# Designing a minibinder against a conserved archaeal protein

The target is a conserved archaeal protein from Sulfolobus acidocaldarius.

Target sequence: MTSDLKLLYEGKHICPVCSNNSMWIRQYSYEAPKAGVLLLMVFECESCGYRIRDVKPFEEGKPIKIILKVENEEDLRSILYRSPYANVIIPELGVEALSKEAYQGVITTVEGLLEILLDNMGELCENNGCQDIEKAKKGELPFTLIIEDQSGLSYVESKKASVTQL

Starting binder: MTIEEIVEEARKELGDYLTEKDYKNLENALKILRKKDPEKYEELMEEIEEALEEIKEENSGESVLRAIGSIAIAIMIAREQQ

Every structure and binding outcome here comes from computation, not from measurement.

## Variant 1

How does binder variant L18->R + E43->L + I73->F compare with the starting design, the initial reference?

Prediction: It is expected to bind far worse and cannot be placed reliably. Binder E43 can no longer form salt bridges with target R51 and R53, and F73 may crowd target L40 and V42, but neither effect is isolated.

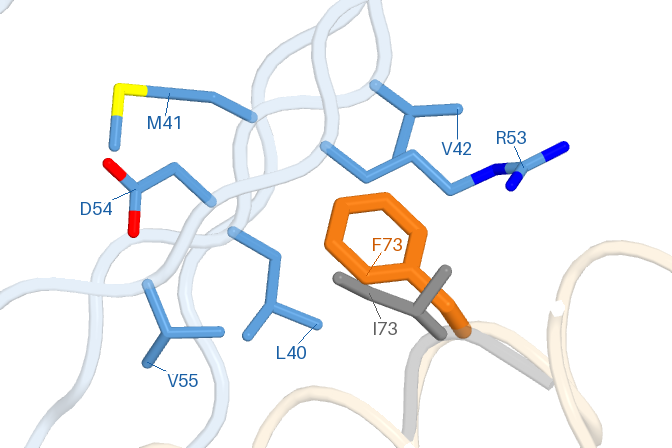
I73->F overlaid on the reference pose by target L40, V42 and R53, with the old side chain gray, the new orange and target residues blue. Dashes in these pictures mark polar contacts in a single prediction; only those that persist from model to model count as bonds in the text.

## Variant 2

What does E47->Q + M76->L + E80->L do?

Prediction: Binding is predicted to be far weaker, with no dependable placement. Neutralizing binder E47 removes its charge pairing with target R51 and R53, a possible cause, though the other mutations may contribute.

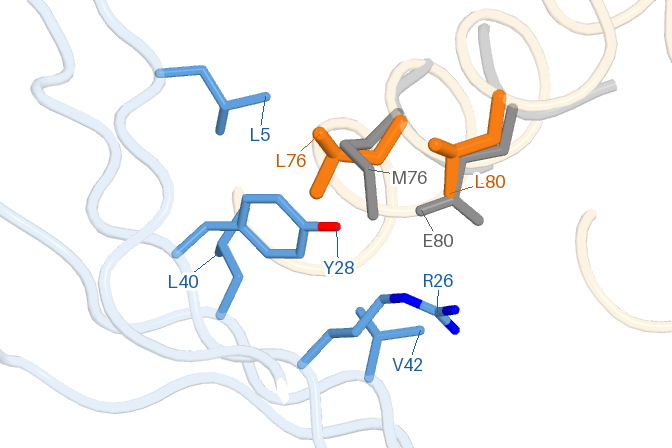
M76->L + E80->L overlaid on the reference pose by target L5, R26 and Y28.

## Variant 3

How does K40->Q + I77->M fare?

Prediction: The pair is predicted to be harmless, and the reference stays. Binder position 40 trades a salt bridge with target E44 for a hydrogen bond to target R53, which M77 touches as I77 does. Binder E47 loses its bridge to target R51.

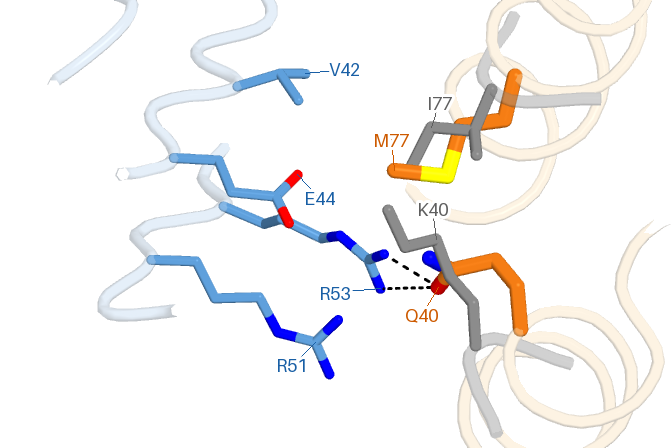
K40->Q + I77->M with target V42, E44, R51 and R53.

## Variant 4

What follows from A72->T + I75->V + M76->L?

Prediction: These mutations are expected to hurt. The binder shifts: its position 72 leaves target M1, Y30 and L40 for Y9 and Q27, while its L76 meets target L8. Which mutation drives the move is unclear.

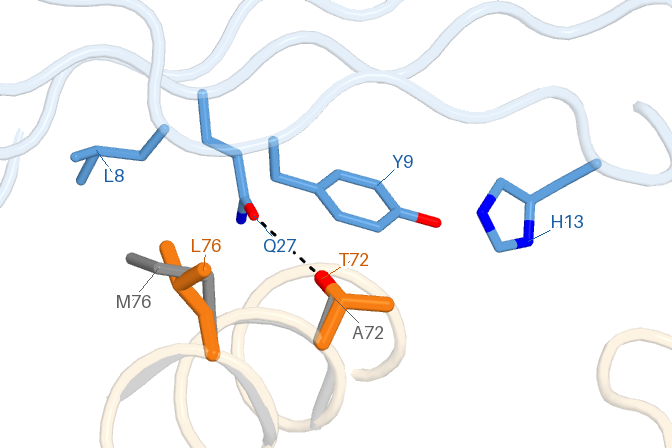
A72->T + M76->L by target L8, Y9 and Q27, with the old binder overlaid on the new pose.

## Variant 5

What is the effect of L18->I + E80->L?

Prediction: The variant is predicted to bind better and becomes the reference. Binder position 80 gives up a hydrogen bond to target Y28 and rests against target R26, whose hydrocarbon stem may suit leucine. Binder position 18 stays peripheral, but its contribution is not separated.

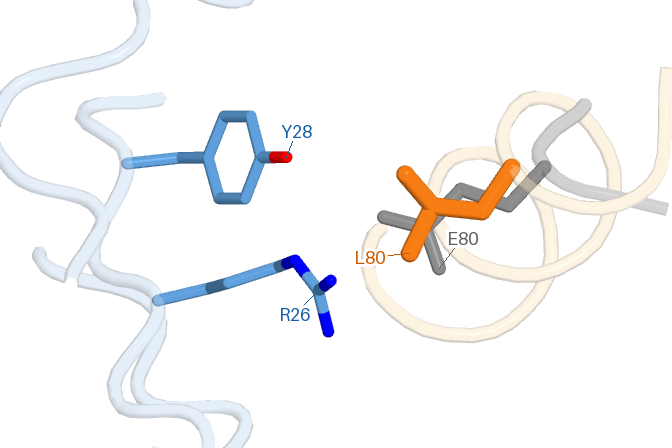
E80->L with target R26 and Y28.

## Variant 6

How does I3->V + R66->D + M76->I compare?

Prediction: It is expected to help, and all three mutations carry forward. Binder I76 keeps methionine's contacts with target L5, Y28 and V42 and adds L40, suggesting that a branched chain fits this hydrophobic patch. Binder position 3 remains outside the interface, and 66 still only grazes target V55.

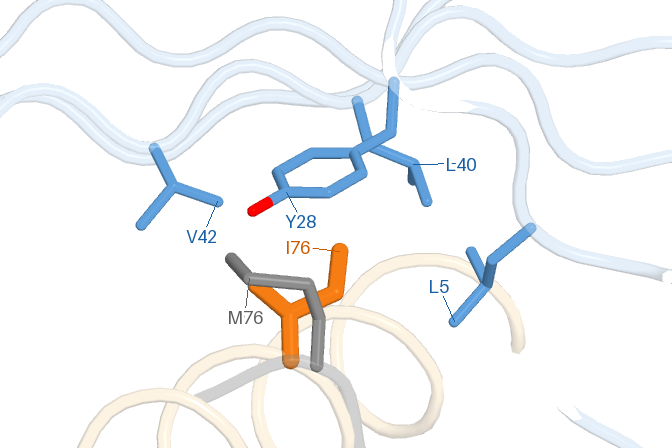
M76->I with target L5, Y28, L40 and V42.

## Variant 7

What happens with E43->L + I75->V?

Prediction: The pair is predicted to impair binding. Leucine cannot replace the salt bridges from binder E43 to target R51 and R53. That seems the likelier cause, since binder position 75 loses only a faint touch on target L5.

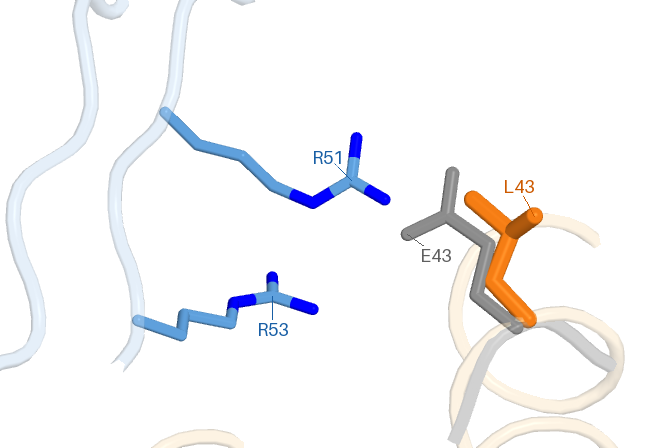
E43->L with target R51 and R53.

## Variant 8

What does K40->E + I76->L do?

Prediction: Expected binding is about the same, so neither is kept. Binder L76 covers the same patch as I76. Binder position 40 switches from target E44 to R51 and R53, perhaps offsetting the loss of both bridges from binder E47 and the R53 bridge from binder E43.

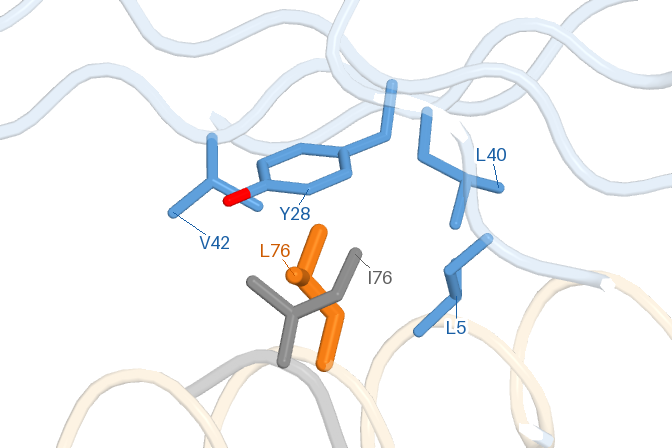
I76->L with target L5, Y28, L40 and V42.

## Variant 9

How does I18->L + K21->E + L65->R fare?

Prediction: It is predicted to improve binding and becomes the reference, restoring the original L18. Binder R65 lies against target L38 and P57 as leucine does, while E21 loses a glancing contact with target M1 and binder A72 eases off target L40. These contacts do not explain the gain.

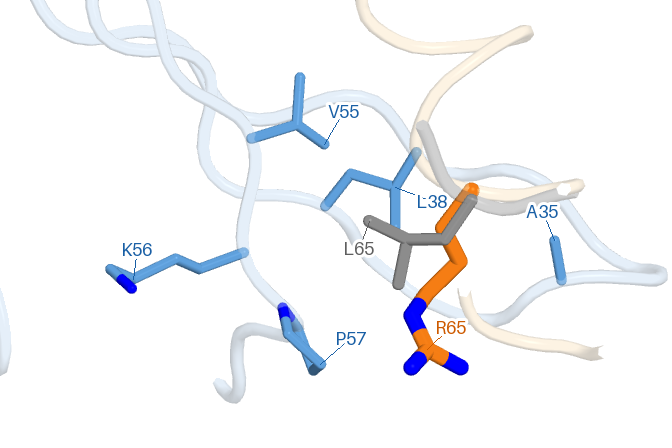
L65->R with target A35, L38 and P57.

## Variant 10

What follows from L18->Q + E43->L?

Prediction: Modelled binding is far weaker. Binder Q18 gains a hydrogen bond to target Y30, but position 43 loses its salt bridges and binder L44 leaves target R53. The new bond apparently cannot make up for disrupting the arginine site.

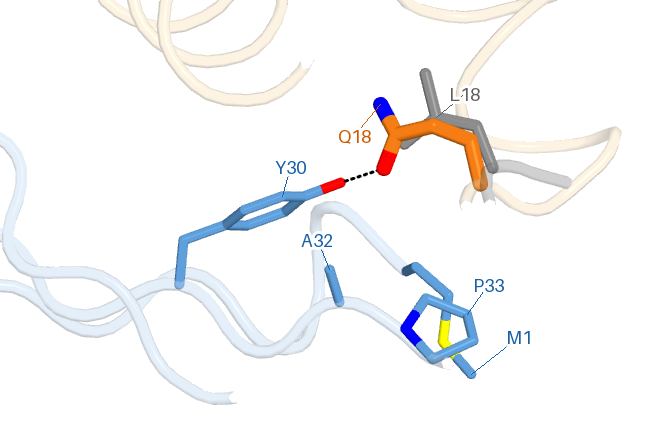
L18->Q with target M1, Y30 and P33.

## Variant 11

What is the effect of D22->E + R65->L + A72->V?

Prediction: The set is predicted to be harmless but is not adopted. Binder position 22 moves its hydrogen bond from target M1 to Y30, and L65 retains target L38 and P57. Binder V72 fits against target Y30 and L40 as binder I68 loses Y30, possibly an even exchange.

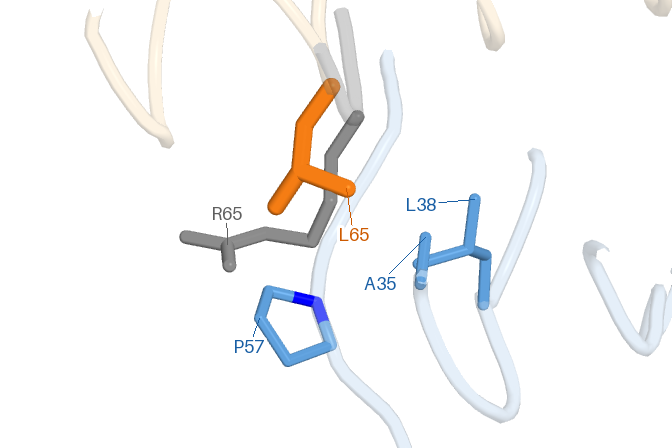
R65->L with target A35, L38 and P57.

## Variant 12

How does R65->K + I76->E + L80->E compare?

Prediction: It is expected to bind far worse. Binder E76 brings a charge into the hydrophobic patch, probably at a high cost in shedding water. Binder positions 76 and 77 both lose target V42, position 65 loses target P57, and position 80 hardly reaches target R26, so the blame may be shared.

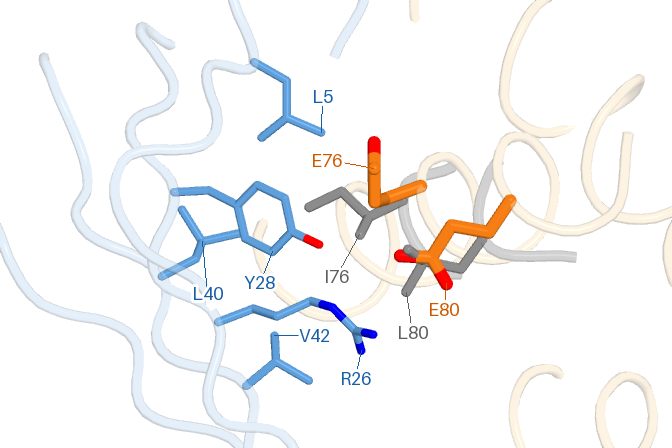
I76->E + L80->E with target L5, R26, Y28 and V42.

## Variant 13

What happens with D22->Q + R79->Y?

Prediction: Computed binding barely changes, and the reference stands. Binder Q22 leaves target M1 to hydrogen-bond with target D4 and the E31 backbone, while binder Y79 settles on target L5. Further contacts appear, but binder L44 loses target R53: a wider footprint need not strengthen predicted binding.

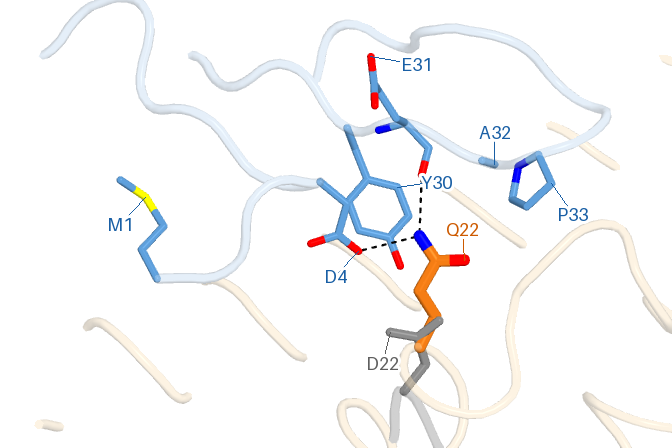
D22->Q with target M1, D4, Y30 and E31.

## Variant 14

What does D22->Y + D66->F + I68->Y do?

Prediction: It is predicted to be very harmful, leaving the binder's placement uncertain. The bulky rings may disrupt binder D22's hydrogen bond to target M1 or I68's fit against target Y30 and L38.

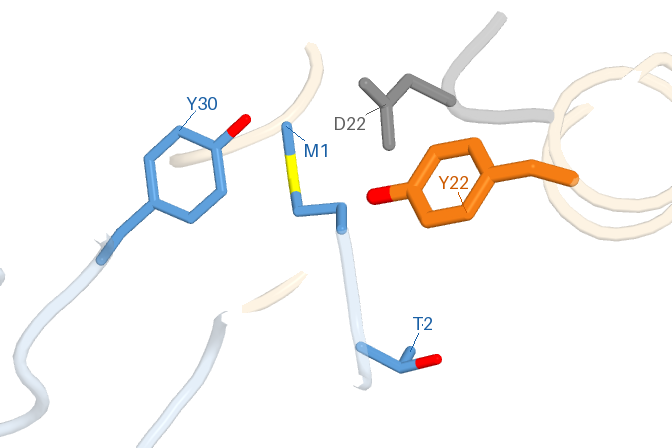
D22->Y overlaid on the reference pose by target M1, T2 and Y30.

## Variant 15

How does D66->W + A72->T + I75->V fare?

Prediction: Expected binding is essentially unchanged, so nothing carries forward. Binder W66 engages target V55 and T72 meets target Y30 and L40, while V75 loses a marginal contact with target M1. The contacts leave unclear why the added packing brings no gain.

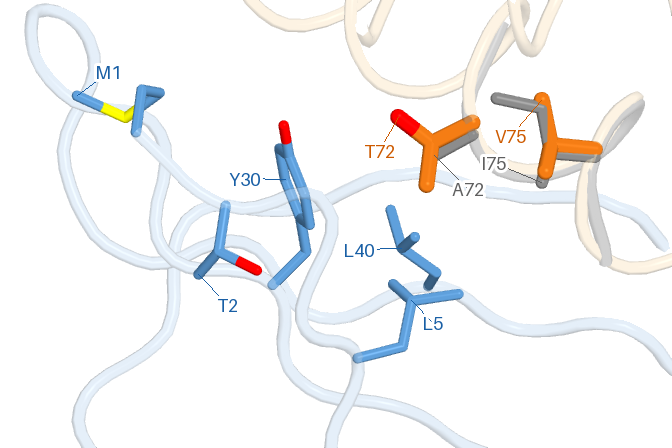
A72->T + I75->V with target M1, Y30 and L40.

## Variant 16

What follows from D16->W + I71->W?

Prediction: The pair is expected to hurt greatly, and no trustworthy complex emerges. Binder position 16 loses the charge that pairs with target K34. Binder I71 has no stable target contact, so tryptophan there might instead disturb the binder's own fold.

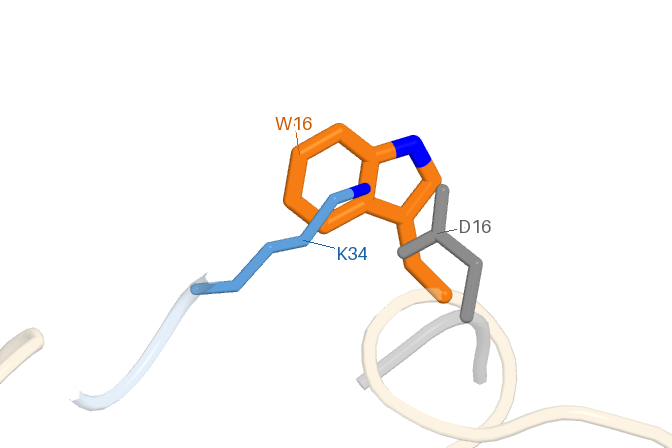
D16->W overlaid on the reference pose by target K34.

## What this target wants

The best design is variant 9, predicted to bind far better than the start. It carries I3->V + K21->E + L65->R + R66->D + M76->I + E80->L.

Final binder: MTVEEIVEEARKELGDYLTEEDYKNLENALKILRKKDPEKYEELMEEIEEALEEIKEENSGESVRDAIGSIAIAIIIARLQQ

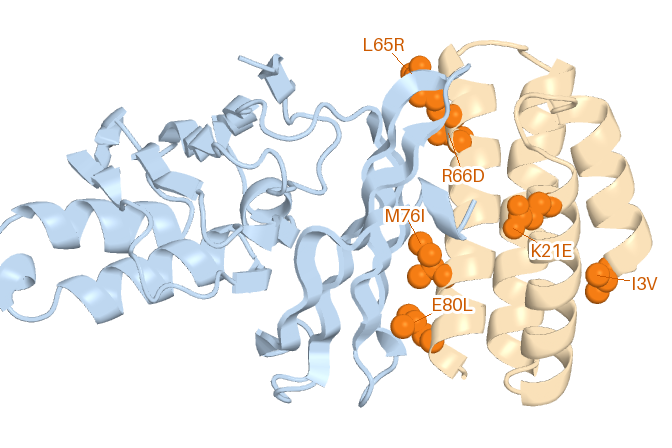
The final complex, with the target pale blue, the binder pale orange and side chains that differ from the start as orange spheres.

The predictions favor an aliphatic face on the binder's fourth helix, laid across the target's strands. Binder I68 meets target Y30 and L38, I73 and I77 meet target V42 and R53, I76 meets target L5, Y28 and V42, and L80 meets target R26. Leucine can also serve at binder position 76, and either arginine or leucine at 65.

Around this face, they favor acidic binder residues: E43 and E47 opposite target R51 and R53, and D16 opposite target K34. Binder position 22 tolerates aspartate, glutamate or glutamine as a hydrogen-bonding partner.

They disfavor variants that neutralize binder positions 16, 43 or 47, put a charge at 76, or add aromatic bulk at 68, 71 or 73. Because every variant combines mutations, each of these preferences remains an inference.